The target was the ferric uptake regulation protein.

Target sequence: MSRQTTPIVQQLRDRGLRVTASRHAVLAWLVEHPHATVEQVHAGVSQQIGSISKQAVYDVLAACIDADLVQQIKPSGHPARFERRTGDNHHHLVCRSCGCIEDVDCVLGEKPCLTPGQDHGFEVDEAEVMFWGLCKSCRTHSPETPDEGV

Starting binder sequence: SPIDELLELLLIAIEEDADLDDIRAAFNMIAHYLNSRSDVRKVADFVRENKGKMSPEILKVAYEFAEQLGKSDDENHQELYRELKEILDSQ

Predicted structure:
């Protein structure tokens, strides 16, 4: 049964997490809003359930990350982002300018999709790849080449 | 159905001594997704069947939820308001 068809109540129980309205609301909201910041999660969930503290949102996200229901993405110099895609060995493109994030599927479809040349005795179980560049929007606002833009 | 899973969530919250804010959150989600007369009947039946499990504090939250529905312009909210008032006012 795929994650998309499994009810959120069942997903929480399968992970041994207490089922709460705040956990359910955060998980449901993130299905529709990938790569969201805590501020975006807080604002969106507040619209559905009324008052919820930002600390409660942090606590829900932490519990769900520990349970492999949510993945955190921490691009250097940009706010942390959260998404529901876990366990599928996908990676991310990050725009250096605006911080937008796009998913990148692993070509191999296996975890880990990359193996280090030496493992130093580690049992390697995951490769996290972050590609940096400029998104399409930021590329259209980049300076012309120096020879053109003098 | 969104309402079926949300009613399961609400039952769990009632039975597991969830704090009142979590009970309010569950009710607010039900109001958010309420979309048909079938949904109204499901929620009303749930409250009728589970009223006896509700502490006085939870019953107060259920009354607050009903009053909130009564202030809404939504037709399904108004119908559920009328059903819940009848259920909760009965002793």
């Amino acid at each position: 049964m795929s994650r998309q068809t499994t009810p959120i109540v069942q997903q929480l129980r399968d992970r041994g997490l207490r089922v709460t309205a705040s956990r359910h609301a955060v998980l449901a909201w993130l299905v529709e809003h990938p790569h969201a910041t805590v501020e975006q999660v807080h604002a969106g969930v507040s619209q559905q359930i009324g008052s919820i503290s930002k600390q409660a949102v942090y606590d829900v996200l932490a519990a769900c990350i520990d349970a492999d229901l949510v993945q955190q993405i921490k691009p250097s110099g940009h706010p942390a982002r959260f998404e529901r895609r876990t366990g599928d060995n996908h990676h991310h493109l990050v725009c250096r300018s605006c911080g937008c994030i796009e998913d990148v599927d692993c070509v191999l479809g296996e975890k880990p999709c990359l193996t280090p040349g030496q493992d130093h005795g580690f049992e390697v179980d995951e490769a996290e790849v972050m590609f940096w560049g400029l998104c399409k929007s930021c590329r259209t606002h980049s300076p012309e080449t120096p020879d053109e833009g003098v | 159905s969104p309402i079926d899973e949300l009613l399961e969530l609400l039952l769990i919250a009632i039975e597991e001594d969830a704090d009142l804010d979590d009970i309010r959150a569950a009710f607010n989600m039900i109001a958010h997704y309420l979309n048909s007369r079938s949904d109204v009947r499901k929620v009303a039946d749930f409250v009728r069947e589970n009223k006896g499990k509700m502490s006085p504090e939870i019953l107060k939250v259920a009354y607050e939820f009903a009053e909130q529905l009564g202030k809404s312009d939504d037709e399904n909210h108004q119908e559920l308001y009328r059903e819940l008032k009848e259920i909760l006012d009965s002793q």

All structures here were predicted, and every statement about binding rests on computed assessments of their interfaces, not on measurements.

## Variant 1: p.Glu16Asp

The edit p.Glu16Asp, in the binder's first helix, was predicted to leave binding essentially unchanged. Glu16 had only grazed target Arg18, and aspartate, which carries the same charge on a shorter side chain, made no persistent contact with the target. There was apparently little to lose, and the starting design remained the parent sequence.

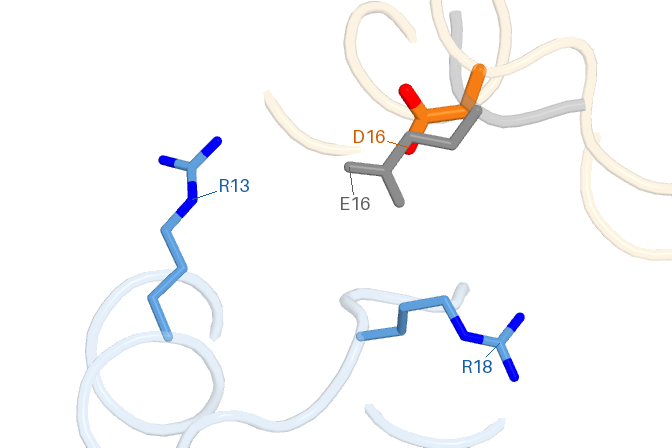
The p.Glu16Asp edit near target Arg13 and Arg18, with the old side chain in gray, the new one in orange and target residues in blue. The close-ups each come from a single predicted structure, whose polar contacts are dashed; the text goes by what most predictions agree on, which may be fewer bonds.

## Variant 2: p.Ala13Leu

With p.Ala13Leu, also in the first helix, the binder was predicted to bind more tightly. Ala13 had no lasting contact with the target, whereas leucine reached far enough to brush target Val19 and Ala21. Elsewhere, binder Ile12 settled against target Val9, and binder Met29 gained packing and a main-chain hydrogen bond with target Gln48. Binder Glu5 lost its packing on target His24 and its hydrogen bonds to the backbone of target Ile8 and Val9.

The leucine's own contacts were light, so the benefit may have come both from covering a nonpolar patch and from a small reseating of the binder. This variant became the parent sequence.

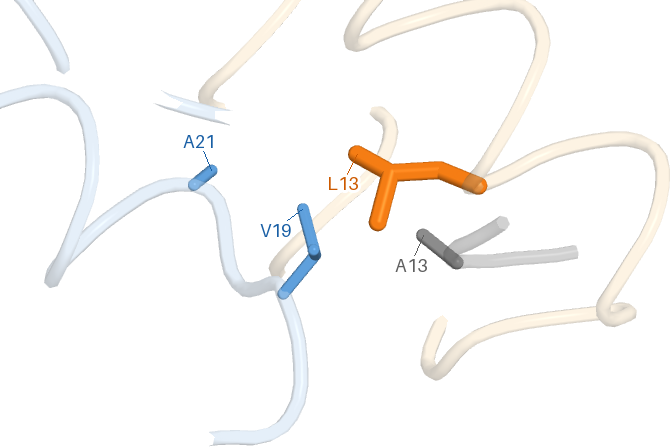
The p.Ala13Leu edit beside target Val19 and Ala21.

## Variant 3: p.Glu5Gly and p.His32Tyr

Combining p.Glu5Gly in the first helix with p.His32Tyr in the second made no real difference to predicted binding. Glu5 by then only skimmed target Pro7, Ile8 and His24, and glycine kept a faint contact with His24. Tyr32 lay against target Gln48 as the histidine had, one flat ring standing in for another. Neither edit was retained.

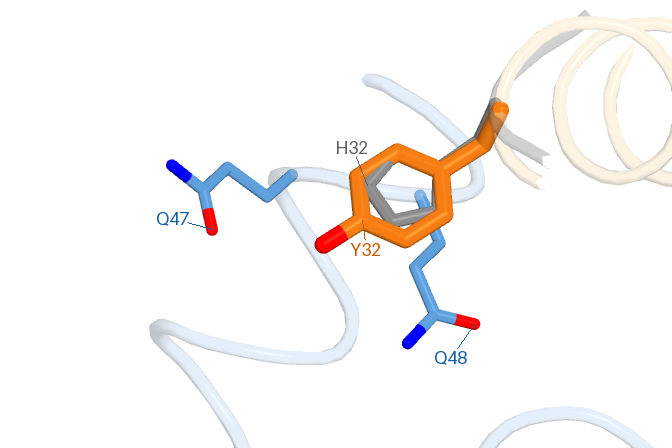
The p.His32Tyr edit with target Gln47 and Gln48.

## Variant 4: p.Lys42Glu

Reversing a charge in the binder's third helix with p.Lys42Glu was expected neither to help nor to hurt. The lysine had no consistent contact with the target, and the glutamate found none either, which probably explained the indifference. The parent sequence kept Lys42.

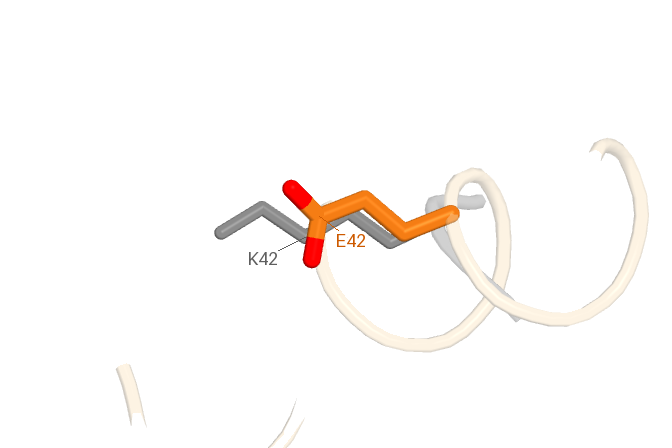
The p.Lys42Glu edit, with no target residue near enough to be drawn.

## Variant 5: p.Glu16Asp

Made this time in the Leu13 background, p.Glu16Asp was predicted to bind about as well as the parent sequence. Here Glu16 formed a salt bridge with target Arg13, and the shorter aspartate lost it. That the loss went almost unnoticed suggested a minor role for this ion pair, as is common where water competes for both charges. Glu16 stayed.

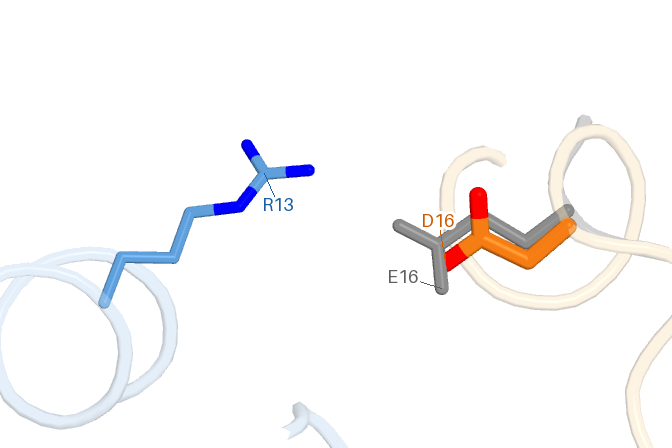
The p.Glu16Asp edit and target Arg13.

## Variant 6: p.Asp22Ser

The p.Asp22Ser edit, in the second helix, was expected to hurt. Asp22 had packed against target Thr20 and Ala21 while hydrogen bonding to the Ala21 backbone, where a target loop runs into a helix. Serine preserved the hydrogen bond but gave up the packing, so the smaller side chain probably filled this site too poorly. Binder Glu5 regained a hydrogen bond to the target Ile8 backbone and packing on target His24, without making up the difference. The edit was dropped.

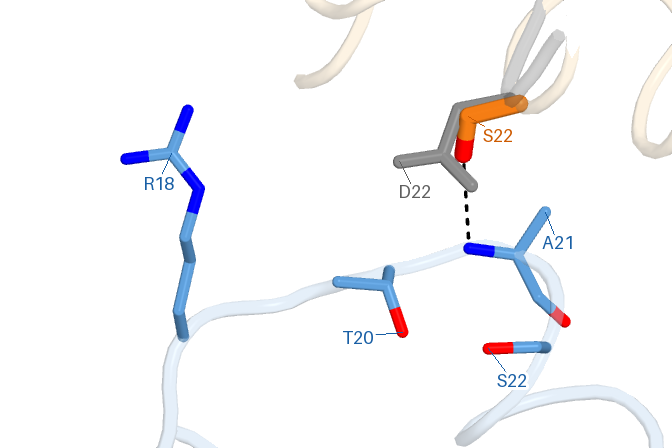
The p.Asp22Ser edit among target Arg18, Thr20, Ala21 and Ser22.

## Variant 7: p.Glu8Asn and p.Asp22Ser

A variant carrying p.Glu8Asn in the first helix together with p.Asp22Ser was predicted to bind more weakly. Glu8 had lightly touched target Pro7 and Val9, and asparagine just reached Val9. Ser22 again held the backbone hydrogen bond to target Ala21 without the packing, while binder Glu5 picked up contacts with target Ile8 and His24. Since serine alone had already been unfavorable, it was the likelier cause. The parent sequence was unchanged.

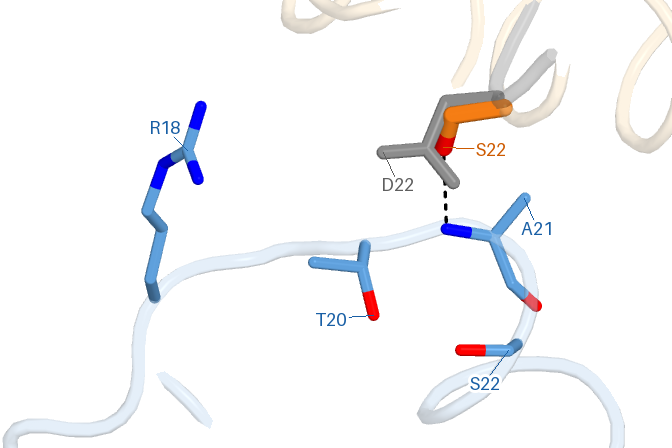
The p.Asp22Ser edit of this pair, with target Arg18, Thr20, Ala21 and Ser22.

## Variant 8: p.Glu8Arg and p.Ala25Leu

For p.Glu8Arg with p.Ala25Leu, the prediction was no appreciable change in binding. Arg8 placed a positive charge near that of target Arg13. In the second helix, binder Ala25 had rested on target Ile49, and leucine instead contacted target Ala21, Ser22 and Gly50.

Binder Glu5 engaged target Ile8 and Val9, but binder Ile12 came off target Val9, the Glu16 salt bridge broke, and binder Asn28 lost its hydrogen bond to the target Ile49 backbone. Gains and losses may have cancelled, and neither edit was carried forward.

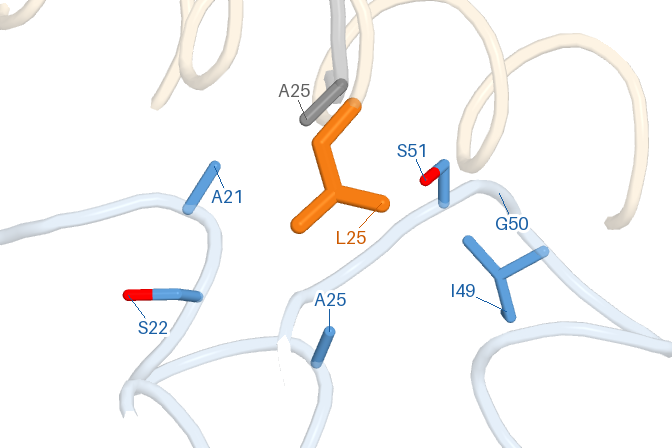
The p.Ala25Leu edit with target residues including Ala21, Ser22, Ile49 and Gly50.

## Variant 9: p.Ile12Met

Predicted binding became far weaker with p.Ile12Met in the first helix. Ile12 had nestled against target Val9, Arg13 and Val19. Methionine kept Arg13 and Val19 but lost Val9, and the salt bridge from binder Glu16 disappeared, while binder Glu5 returned to target Ile8 and His24.

These shifts hardly accounted for so large a penalty. Methionine is about as hydrophobic as isoleucine, so its longer, more flexible shape was a plausible culprit. The parent sequence retained Ile12.

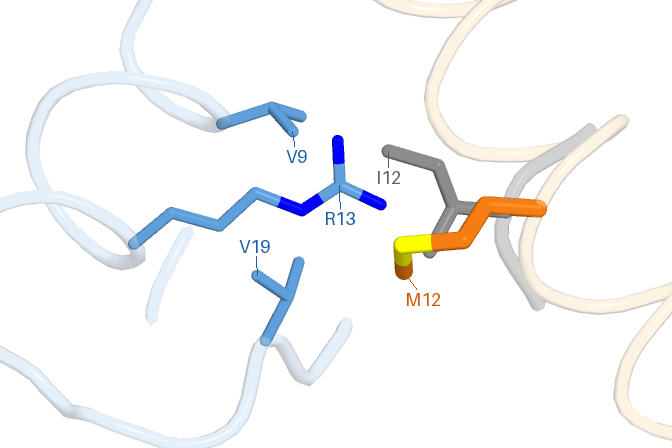
The p.Ile12Met edit against target Val9, Arg13 and Val19.

## Variant 10: p.Ala25Leu

On its own, p.Ala25Leu was expected to be roughly neutral. Leucine maintained the contact with target Ile49 and extended to target Ala21 and Ser22, and binder Glu5 and Asp22 gained hydrogen bonds. Against that, binder Met29 lost both its packing and its main-chain hydrogen bond with target Gln48, and the Glu16 salt bridge was lost. The extra bulk seemed to redistribute contacts without improving the fit, and the alanine was kept.

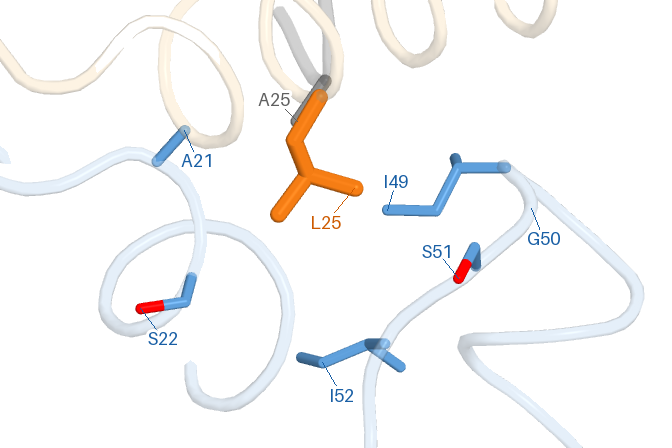
The p.Ala25Leu edit with target Ala21, Ser22 and the stretch from Ile49 to Ile52.

## Variant 11: p.Ile12Phe and p.Asp22Trp

Together, p.Ile12Phe and p.Asp22Trp were expected to hurt badly. The binder could not be placed reliably on the target, so no new contacts could be read. Ile12 had fitted against target Val9, Arg13 and Val19, and Asp22 against target Thr20 and Ala21. Large aromatic rings may have overfilled either site or both, but the pair could not show which. Both edits were discarded.

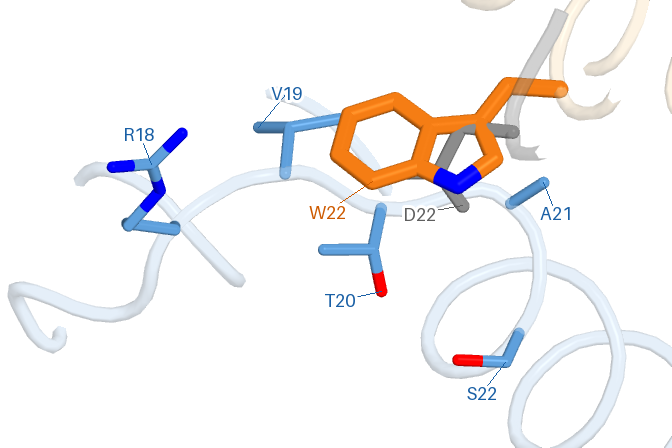
The p.Asp22Trp edit with target Arg18 through Ser22.

## Variant 12: p.Ile12Thr and p.Tyr33His

The variant with p.Ile12Thr and, in the second helix, p.Tyr33His was predicted to bind more tightly. Threonine, branched like isoleucine but smaller and more polar, stayed against target Val19 while no longer packing on target Val9 and Arg13. Tyr33 had packed against and hydrogen bonded to target Gln48, which histidine only grazed. Binder Met29 also left target Ala21.

The contacts did not explain the improvement, since they had thinned. Smaller side chains may have let the helices sit more comfortably, but neither edit could be credited separately. Both passed into the new parent sequence.

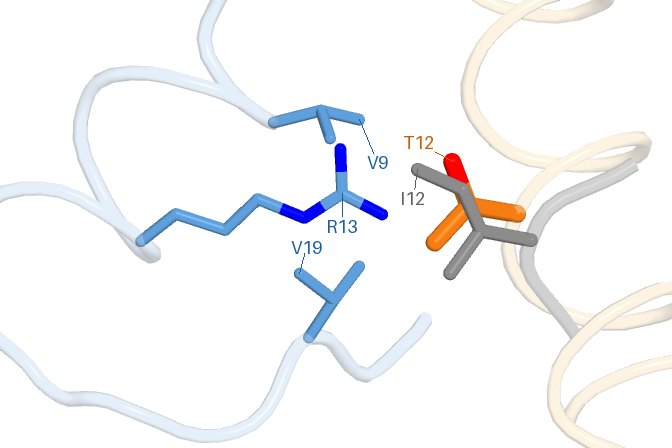
The p.Ile12Thr edit beside target Val9, Arg13 and Val19.

## Variant 13: p.Leu9Tyr and p.Thr12Met

Introducing p.Leu9Tyr and p.Thr12Met on successive turns of the first helix gave a design predicted to bind much more weakly. Leu9 had lain against target Val9, Ala21 and His24, and Thr12 against target Val19, but the variant had no trustworthy docked arrangement. Methionine at position 12 had been very costly before and might have sufficed here, leaving the tyrosine's effect unresolved. Neither edit was adopted.

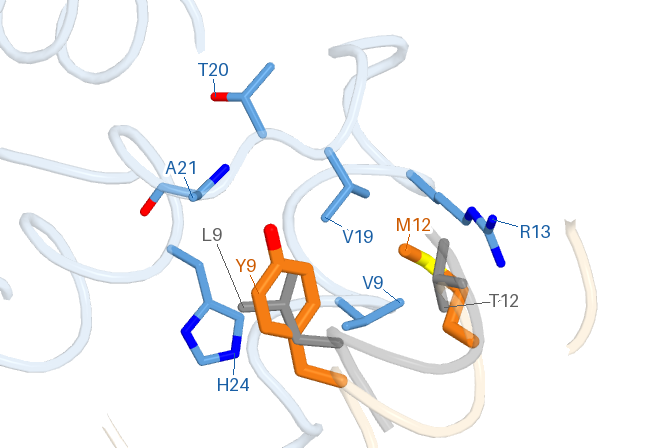
The p.Leu9Tyr and p.Thr12Met edits with target Val9, Arg13, Val19, Thr20, Ala21 and His24.

## Variant 14: p.Asp22Asn

Little changed in predicted binding with p.Asp22Asn. Asparagine reproduced both the packing on target Thr20 and the hydrogen bond to the target Ala21 backbone. Set beside the serine variants, this suggested that the site depended on size and hydrogen bonding more than on negative charge. The parent sequence kept its aspartate.

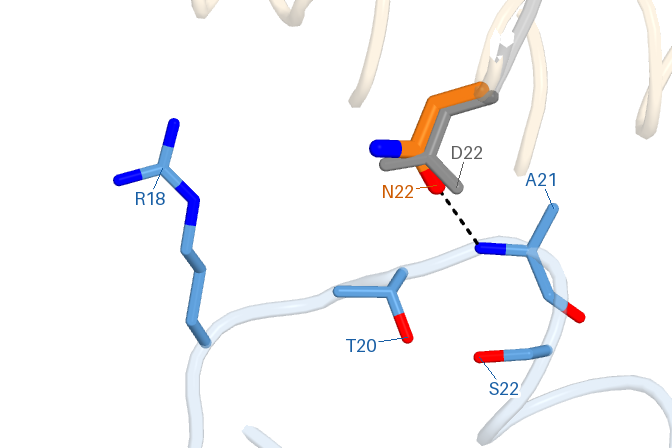
The p.Asp22Asn edit among target Arg18, Thr20, Ala21 and Ser22.

## Variant 15: p.Glu8Asn and p.Glu16Asp

The pair p.Glu8Asn and p.Glu16Asp was expected to have no notable effect on binding. Glu8 had packed on target Val9, whereas asparagine only skirted target Pro7 and Val9. In this background Asp16 did preserve the salt bridge to target Arg13. Both positions appeared tolerant of shorter polar side chains, and the parent sequence stood.

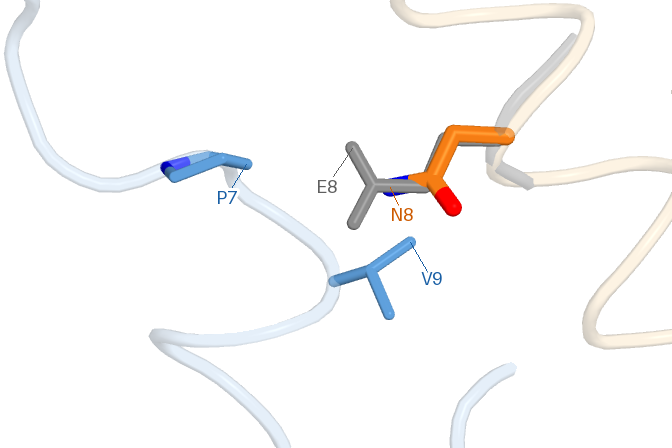
The p.Glu8Asn edit near target Pro7 and Val9.

## Variant 16: p.Leu13Asn

The binder was predicted to bind more weakly after p.Leu13Asn. Leu13 had by now packed properly against target Val19, and asparagine exchanged that for a hydrogen bond to the Val19 backbone. Binder Leu9 slipped off target Val9, Glu16 lost its salt bridge, and Asp22 lost its hydrogen bond to target Ala21, although Glu5 gained hydrogen bonds to target Ile8, Val9 and His24.

Leucine had now outperformed both alanine and the similarly sized asparagine, which pointed to a need for nonpolar bulk here. It was retained.

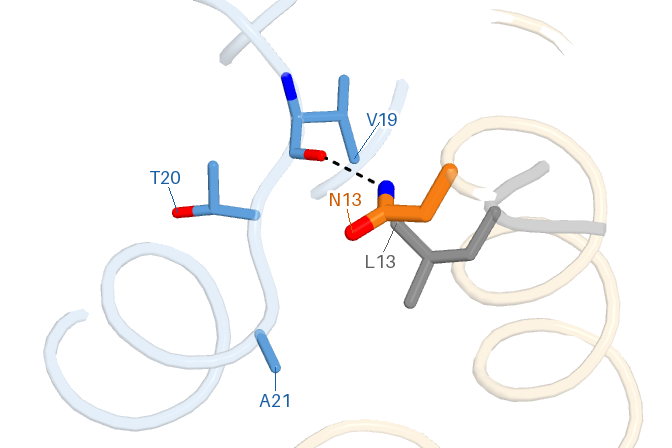
The p.Leu13Asn edit beside target Val19, Thr20 and Ala21.

## Variant 17: p.Met29Trp

In the second helix, p.Met29Trp was expected to hurt severely. Met29 had packed against target Ala25, Gln48 and Ile49, with its main chain hydrogen bonded to that of Gln48. Tryptophan kept the packing and spread to target His24 and Ala28, but the hydrogen bond vanished. Binder Asn28 lost both its packing and its hydrogen bond with target Ile49, and binder Leu9 left target Val9. The rigid indole probably propped the helix away from the target backbone despite touching more surface. The edit was rejected.

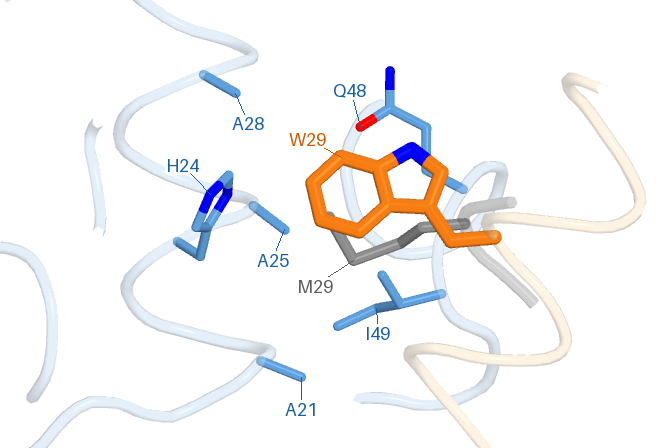
The p.Met29Trp edit among target Ala21, His24, Ala25, Ala28, Gln48 and Ile49.

## Variant 18: p.Thr12Ala and p.His32Tyr

With p.Thr12Ala and p.His32Tyr, predicted binding stayed about level. Alanine gave up threonine's packing on target Val19, making only glancing contact with it and with target Val9 and Arg13. Tyr32 covered target Gln47 as well as Gln48. Binder Met29 regained target Ala21 and binder His33 hydrogen bonded to target Gln48, while binder Glu8 and Leu9 stopped packing on target Val9. Gains along the second helix may have offset losses along the first, and the parent sequence was not replaced.

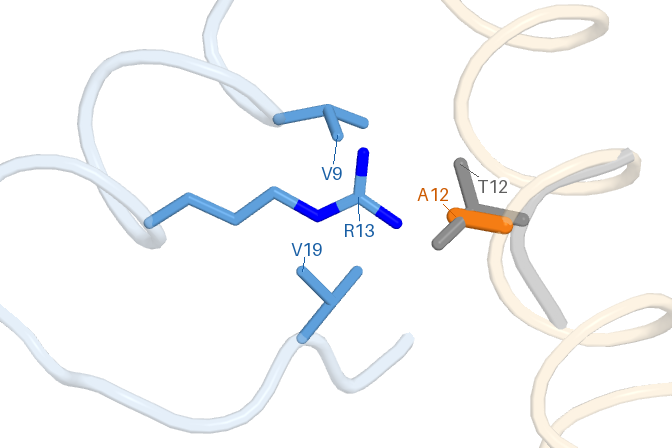
The p.Thr12Ala edit with target Val9, Arg13 and Val19.

## The final design and the target's preferences

The best design overall was variant 12, carrying p.Ile12Thr, p.Ala13Leu and p.Tyr33His. It was predicted to bind far more tightly than the starting design, with a confidently modelled interface.

Final binder sequence: SPIDELLELLLTLIEEDADLDDIRAAFNMIAHHLNSRSDVRKVADFVRENKGKMSPEILKVAYEFAEQLGKSDDENHQELYRELKEILDSQ

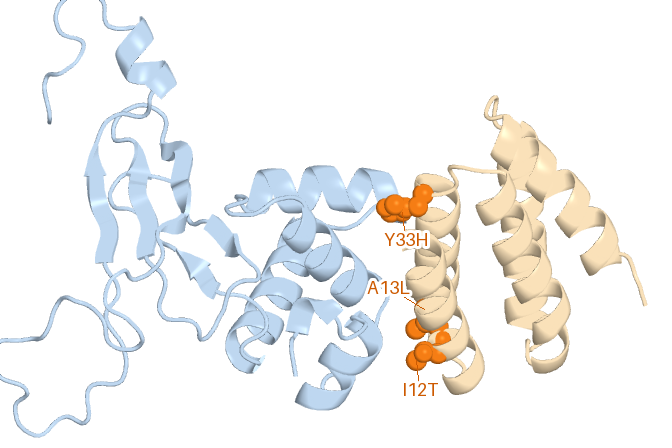
The final complex, with the target in pale blue, the binder in pale orange and the side chains that differ from the start as orange spheres.

Along the binder's first helix, the predictions favored a compact residue at position 12 and a hydrophobic one such as leucine at 13, both against target Val19. Leu9 covered target Val9, Ala21 and His24, though it was never varied alone. Along the second helix, they favored aspartate or asparagine at 22, packing on target Thr20 and hydrogen bonding to the Ala21 backbone. They also favored flexible methionine at 29, which with Asn28 held the side chains and backbone of target Gln48 and Ile49. His33 was favored only as tested, alongside Thr12.

Binder positions 5, 8, 16, 25, 32 and 42 tolerated the edits tried, some only in pairs, and the salt bridge to target Arg13 appeared dispensable. The predictions argued against methionine at 12, asparagine at 13, serine at 22 and tryptophan at 29, and, less directly, against large aromatics at 9, 12 and 22. Overall they favored side chains sized to keep both helices close to the target over those that simply added contacts.